# Fitting a nanobody to a charged surface of Q9YBD5

This site on the target protein, UniProt Q9YBD5, mixes acidic, basic and nonpolar side chains. A binder must cover the nonpolar surface while compensating any charged group that it separates from water.

The target sequence is: MEGEGLLVRKIRSGVVIDHIPPGRAFTMLKALGLLPPRGYRWRIAVVINAESSKLGRKDILKIEGYKPRQRDLEVLGIIAPGATFNVIEDYKVVEKVKLKLPEESQGVLRCPNPTCITRKEREKAVSKMVLVSQDPPAYRCVYCGTTVMGDEIHDLISP

The starting binder, a 119-residue nanobody, is: EVQLVESGGGVVQPGGSLRLSCAASGFIFSEYAMSWVRQAPGKGPEWVSSIYSSGGRTLYADSVKGRFTISRDNSKNTLYLQMNSLRPEDTALYYCAKDFYKWEHFSRSSQGTLVTVSS

Computed backbone of the complex, before any changes:
């Protein structure tokens, strides 16, 4: 399956995220801050439910011109551990990273407990969530002990 | 472009019920948790309730637990708050908000819907 069927044109520069479990491409765009209206600044291609030799089915995300930030690997690793993050320059992959669940999240995953000290603006405490299970994914707040798991974790990603 | 339009407020007697609605547009509603926040005259905003994007889990302030029920219909891009056993201290302007409660999200967006509980 070389060339991936080229459902979408190759990009000159930016990011291509491949091997995304089906149904998570828009969640990734949300987590990157690229859903409408902000997303209209970039040329974005979203492929949903493509064939995948690794997964059976996958989503693919291509974001032309996007310059990846350090936190992007953490954010996207939370959403789609095992997916492939490609940095593209001059139509070539210049960096390739396999996404994984971070062992810790500081300031990226917010605690959902409304009484947690990290939810109080006057306290200035930065959220810290630690990984307690890979499958299903689960994180625990170090301050109040609240645990979240599965797809609900995706709602906790700070913009 | 993001629009949140609240409705369903009104004047009720203590012990009465109201159902608030929040119609959402300009974003992919099913990808976001949603919250209700209220602001009584002369007071700061008070978080009331939140619901995860899937509708699978809900959170409530202690002051409203057992009386209020948050829900959502992702096919209609609509958030709801069923308010039962209303008390005078529930009198406030009610807003919906995209995401879990954050102070800065409420300082500009919508008009809200007024709930007055008068004895």
């Amino acid at each position: 399956m070389e060339g991936e069927g080229l459902l979408v044109r190759k990009i000159r520069s930016g990011v291509v995220i491949d091997h995304i479990p089906p149904g998570r491409a828009f969640t990734m765009l949300k987590a990157l801050g690229l859903l409408p209206p902000r997303g209209y600044r970039w040329r974005i291609a979203v492929v949903i439910n493509a064939e995948s030799s690794k997964l059976g089915r996958k989503d693919i995300l291509k974001i032309e011109g996007y310059k990846p930030r350090q936190r992007d690997l953490e954010v996207l690793g939370i959403i789609a551990p095992g997916a492939t993050f490609n940095v593209i320059e001059d139509y070539k992959v210049v960096e390739k990273v396999k996404l994984k669940l971070p062992e810790e999240s500081q300031g990226v995953l917010r605690c959902p407990n409304p009484t947690c000290i990290t939810r109080k603006e006057r306290e200035k405490a930065v959220s810290k969530m630690v990984l307690v299970s890979q499958d299903p994914p689960a994180y625990r707040c170090v301050y109040c002990g609240t645990t979240v798991m599965g797809d609900e974790i995706h709602d906790l990603i700070s913009p | 472009e993001v629009q949140l339009v609240e409705s369903g407020g009104g004047v009720v007697q203590p012990g009465g019920s109201l159902r608030l609605s929040c119609a959402a547009s300009g974003f992919i509603f099913s990808e976001y948790a949603m919250s209700w926040v209220r602001q009584a005259p002369g007071k700061g905003p008070e978080w009331v309730s939140s619901i995860y994007s899937s509708g699978g889990r809900t959170l409530y302030a202690d002051s409203v637990k057992g009386r209020f029920t948050i829900s959502r219909d992702n096919s209609k891009n609509t958030l709801y708050l069923q308010m039962n056993s209303l008390r005078p201290e529930d009198t406030a302007l009610y807003y919906c908000a995209k995401d879990f409660y954050k102070w800065e999200h409420f300082s500009r967006s919508s008009q809200g819907t007024l709930v007055t509980v008068s004895s």

All structures and binding effects here are computed predictions, with no experimental measurement behind them. Numbering is sequential along each chain and follows no antibody scheme. Each trial makes replacements in the parent, the best design so far.

At the start, binder Ala33, Tyr52, Ser53, Arg57 and Phe100 gather around the target's acidic pair, Glu152 and Asp155. Binder Asp99 and Tyr101 meet target Arg110 and Arg119, respectively, and binder Ile28 rests against target Leu35.

## Trial 1: S53N

S53N probably makes a far worse binder. Binder Ser53 hydrogen-bonds to target Asp155 through both side chain and backbone, whereas the asparagine variant cannot be placed reliably on the target. The short hydroxyl may offer a geometry that the amide cannot copy. The parent stays.

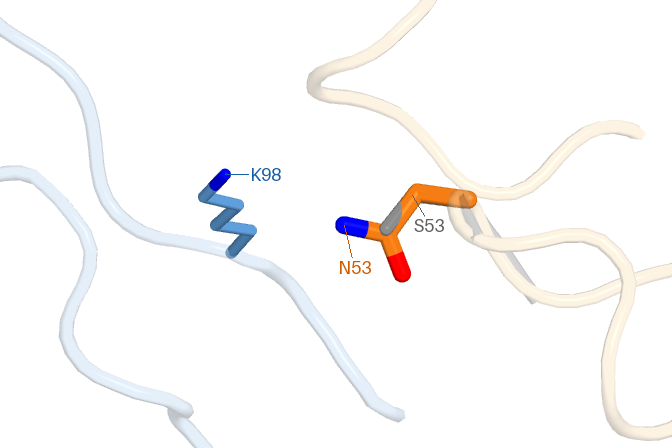
S53N near target Lys98, with the old binder overlaid on the new pose, the old side chain gray, the new orange and the target residue blue. In every panel, a dashed line is a polar contact in that particular model; a bond that most other predictions lack is treated as absent in the text.

## Trial 2: I28W and S107D

With I28W and S107D introduced, predicted affinity holds about steady. Binder position 28 trades target Leu35 for Phe26, plausibly an even exchange of nonpolar partners, and position 107 makes no lasting contact in either form. Neither replacement is kept.

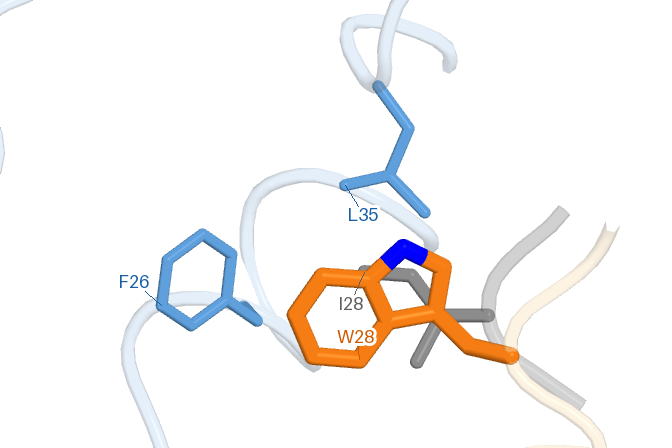
I28W with target Phe26 and Leu35.

## Trial 3: I28W, S30Y and H105K

Swapping in I28W, S30Y and H105K is expected to leave a stronger binder. Where isoleucine reaches only target Leu35, binder Trp28 spans Phe26, Leu35 and Pro36 and hydrogen-bonds to the Pro36 backbone. An indole suits such a patch, offering a broad face and an NH donor.

Binder positions 30 and 105 have no persistent target partner before or after. Still, I28W brings no gain alongside S107D in trial 2, so the credit belongs to the set. All three enter the parent.

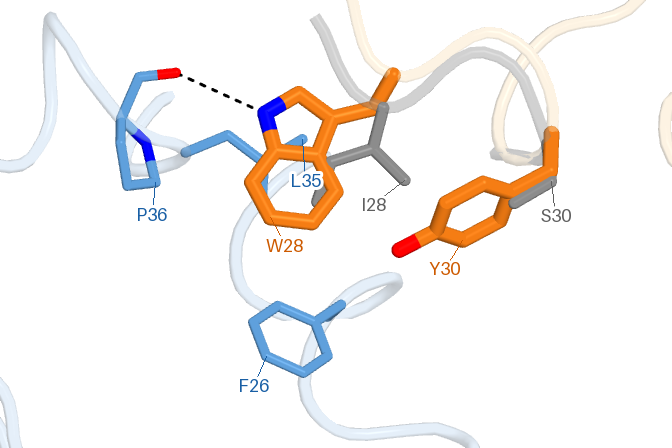
I28W and S30Y with target Phe26, Leu35 and Pro36.

## Trial 4: Y52R

What Y52R produces is far weaker predicted binding. Binder Tyr52 lies against target Glu152 and Asp155, and with arginine no dependable binding arrangement emerges. Although a positive charge looks complementary to these acids, the ring's flat packing surface may matter more. The parent is unchanged.

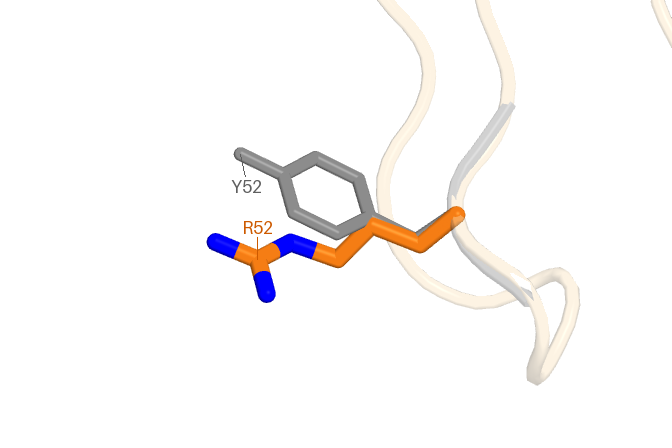
Y52R, with the old binder overlaid on the new pose.

## Trial 5: S53K and Y101W

Introduce S53K and Y101W, and the result is a decline in modelled binding. Binder Lys53 keeps the backbone hydrogen bond to target Asp155, but its side chain bonds to target Thr27 instead. Binder Trp101 covers target Arg110, Cys111, Thr118, Arg119 and Ser127, where tyrosine only grazes Arg119.

Losing the serine hydroxyl may outweigh this extra packing, consistent with trial 1, although the two effects are not separated. Both replacements are dropped.

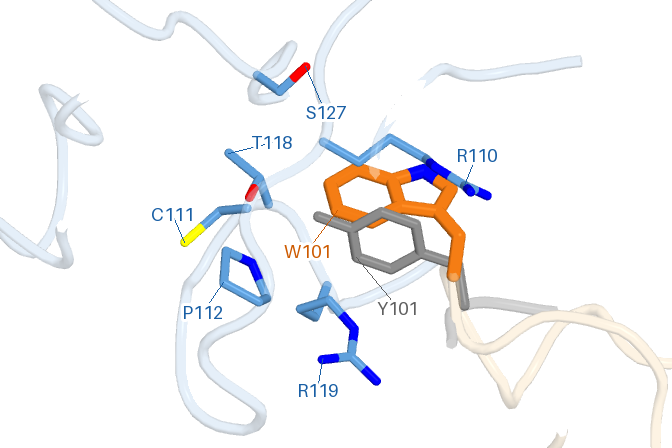
Y101W with target Arg110, Cys111, Pro112, Thr118, Arg119 and Ser127.

## Trial 6: K102S, F106H and S107D

K102S, F106H and S107D are predicted to render the binder more potent than its parent. None of the new side chains holds the target, and binder position 102 gives up a faint contact with target Glu121.

Nearby, binder Glu104 gains salt bridges to target Arg110 and Arg119, binder Tyr101 hydrogen-bonds to the Arg110 backbone, and binder Asp99 loses its bridge to Arg110. The loop may be settling so that one carboxylate serves both arginines. The three replacements go forward together.

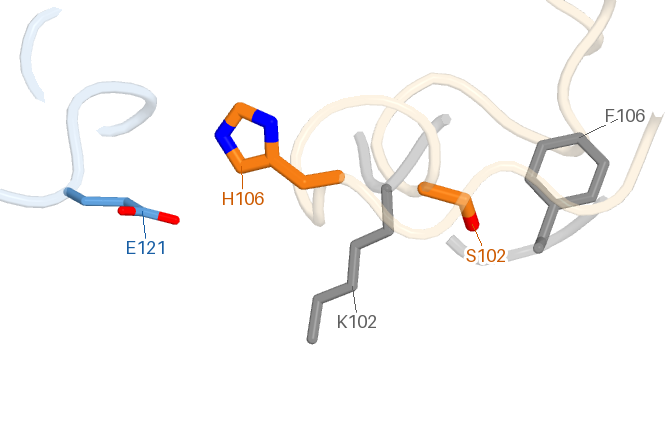
K102S and F106H with target Glu121.

## Trial 7: G55S and K105R

G55S with K105R is probably a neutral change. Unlike glycine, binder Ser55 touches target Glu152 and hydrogen-bonds to it, while binder position 105 remains unengaged. The new bond may only repay the cost of displacing water. The parent stays.

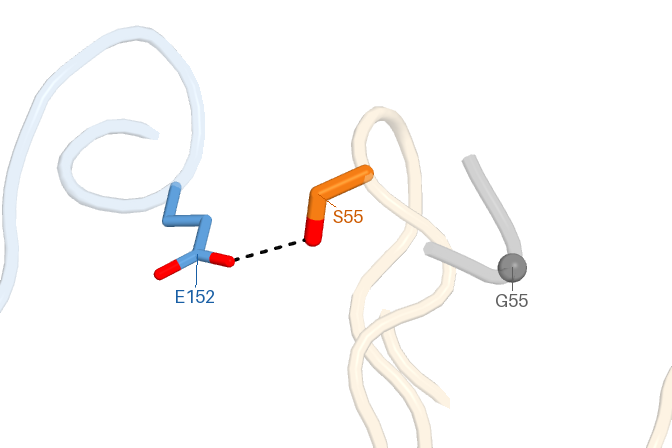
G55S with target Glu152, the old binder overlaid on the new pose.

## Trial 8: G26E and Y30S

With G26E and Y30S introduced, computed affinity is essentially level. Binder Glu26 gains a glancing contact with target Pro37, and binder position 30 loses one with target Phe26. Such marginal contacts appear to count for little. Neither replacement is retained.

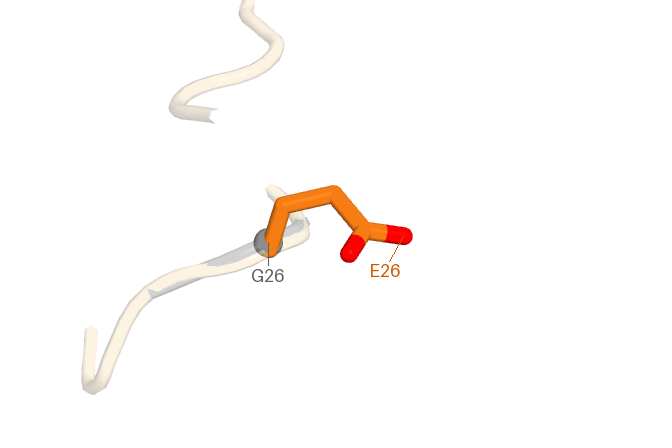
G26E in the binder.

## Trial 9: Y30S and K98A

Swapping in Y30S and K98A is expected to leave a weaker binder. Binder position 30 again loses its light touch on target Phe26, and binder position 98 has no regular target partner in either form. Elsewhere, binder Trp28 loses its hydrogen bond to target Pro36 and binder Phe100 leaves target Asp155, although binder Asp99 regains target Arg110.

Since Y30S is tolerated in trial 8, one inference is that binder Lys98 supports the binding loops indirectly. The pair is discarded.

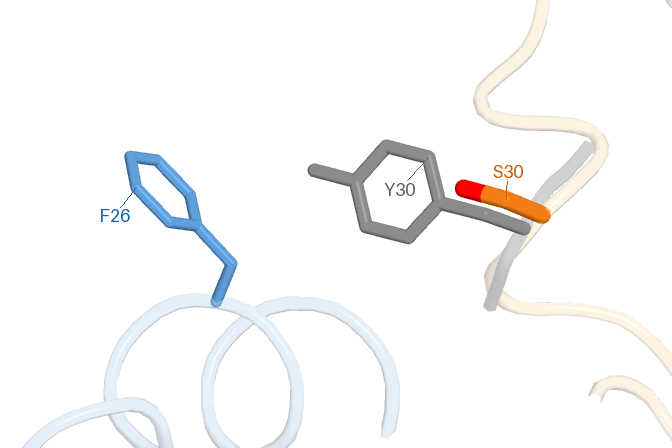
Y30S with target Phe26.

## Trial 10: S54T, G55S and L59M

What S54T, G55S and L59M produce is tighter predicted binding. Binder Ser55 again hydrogen-bonds to target Glu152, and binder Thr54 newly brushes target Asp151 and Asp155. Binder Met59, like leucine, just reaches target Pro112.

Small hydroxyl side chains suit this acidic helix, but the same Ser55 bond brings no net gain in trial 7, so the contacts explain the result only partly. All three join the parent.

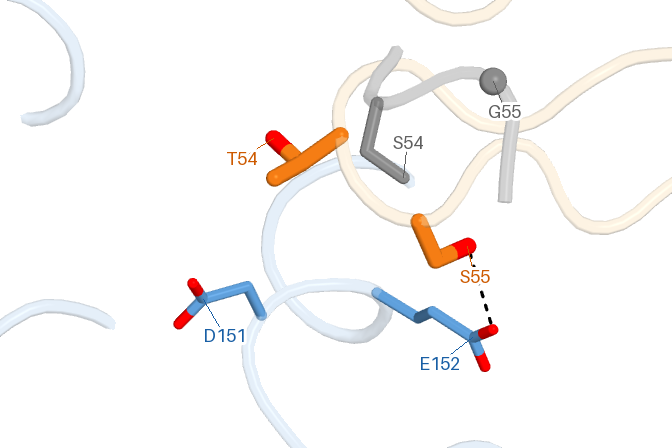
G55S and S54T with target Asp151 and Glu152, the old binder overlaid on the new pose.

## Trial 11: F27Y, Y30S and T54S

Introduce F27Y, Y30S and T54S, and modelled binding declines slightly. Binder positions 27 and 30 remain unengaged, while Ser54 skims the target's acids much as threonine does. Binder Arg57 exchanges packing against target Glu152 for a hydrogen bond to the target's Thr147 backbone. These shifts identify no clear cause, and the parent stands.

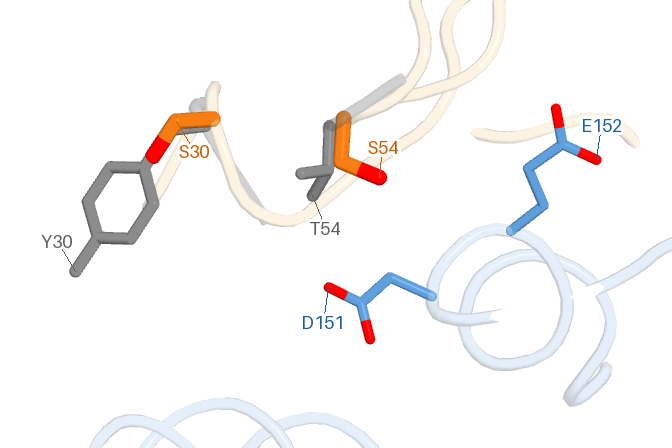
T54S and Y30S with target Asp151 and Glu152.

## Trial 12: G26Y and E104K

G26Y and E104K are predicted to render the binder less potent. Reversing the charge at binder position 104 replaces the salt bridges to target Arg110 and Arg119 with a bridge to target Glu121. Binder position 26 loses a faint contact with target Pro37, and binder Trp28 loses its hydrogen bond to target Pro36.

Abandoning the arginines is a likely cause, though G26Y may contribute. Neither replacement is kept.

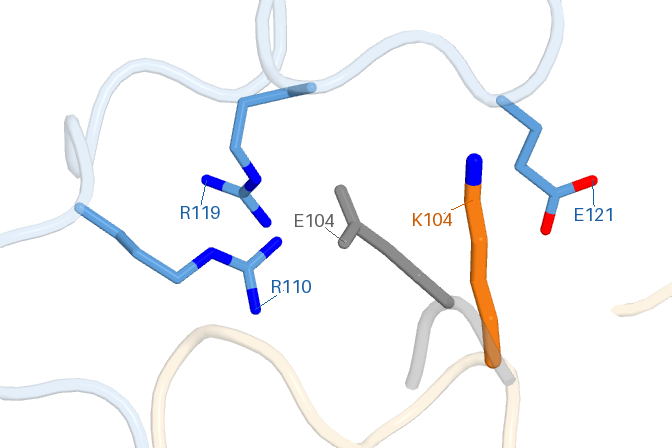
E104K with target Arg110, Arg119 and Glu121.

## Trial 13: Y30S

Y30S alone is probably a neutral change. Neither side chain engages the target consistently, suggesting that the ring is dispensable in this parent. Binder Glu31 loses its packing against target Thr27, while binder Arg57 gains a bond to the target's Thr147 backbone. The parent keeps Tyr30.

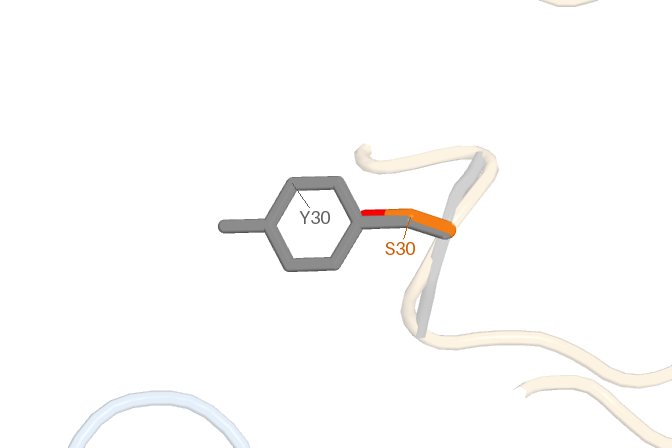
Y30S in the binder.

## Trial 14: Y30S, T54S and M59L

With Y30S, T54S and M59L introduced, predicted affinity falls. Contacts at these positions hardly change and do not explain the decline, although binder Trp28 loses its hydrogen bond to target Pro36. Because Y30S alone is neutral, Thr54, Met59 or both probably help the binder. The parent is retained.

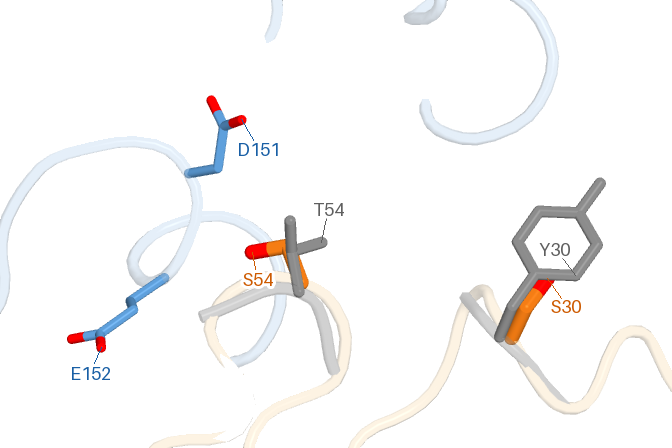
T54S and Y30S with target Asp151 and Glu152.

## What this target wants from a binder

The best design comes from trial 10 and carries I28W, S30Y, S54T, G55S, L59M, K102S, H105K, F106H and S107D. It is predicted to bind far better than the start, with a confidently modelled interface.

Its sequence is: EVQLVESGGGVVQPGGSLRLSCAASGFWFYEYAMSWVRQAPGKGPEWVSSIYSTSGRTMYADSVKGRFTISRDNSKNTLYLQMNSLRPEDTALYYCAKDFYSWEKHDRSSQGTLVTVSS

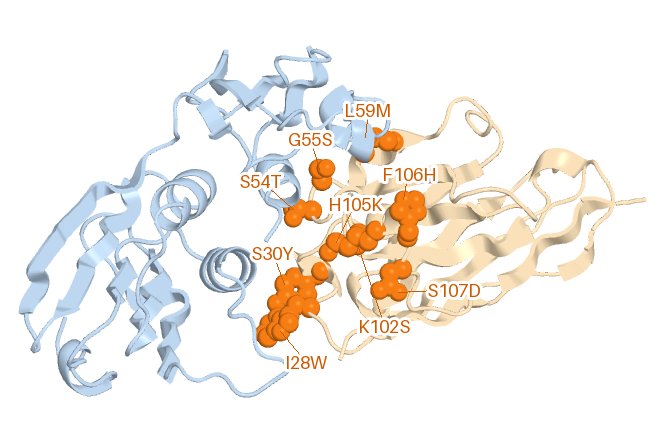
The final complex, with the target pale blue, the binder pale orange and side chains that differ from the start as orange spheres.

Against target Glu152 and Asp155, the predictions favor an aromatic ring at binder position 52 and serine at 53, supported by small hydroxyl residues at 54 and 55 and a salt-bridging Arg57. Target Arg110 and Arg119 are best served by an acid at binder position 104, with the binder's aromatic Phe100 and Tyr101 alongside, covering target Leu156. The target's nonpolar Phe26, Leu35 and Pro36 accommodate tryptophan at binder position 28. Binder Glu31 and Tyr32 hold target Lys30, and binder Trp47 covers target Pro114.

The predictions argue most strongly against arginine at binder position 52 and asparagine at 53. Less directly, they disfavor a positive charge at 104 and the removal of binder Lys98. They also warn against judging by added contacts alone: each improvement comes from a combination that includes residues with little or no hold on the target.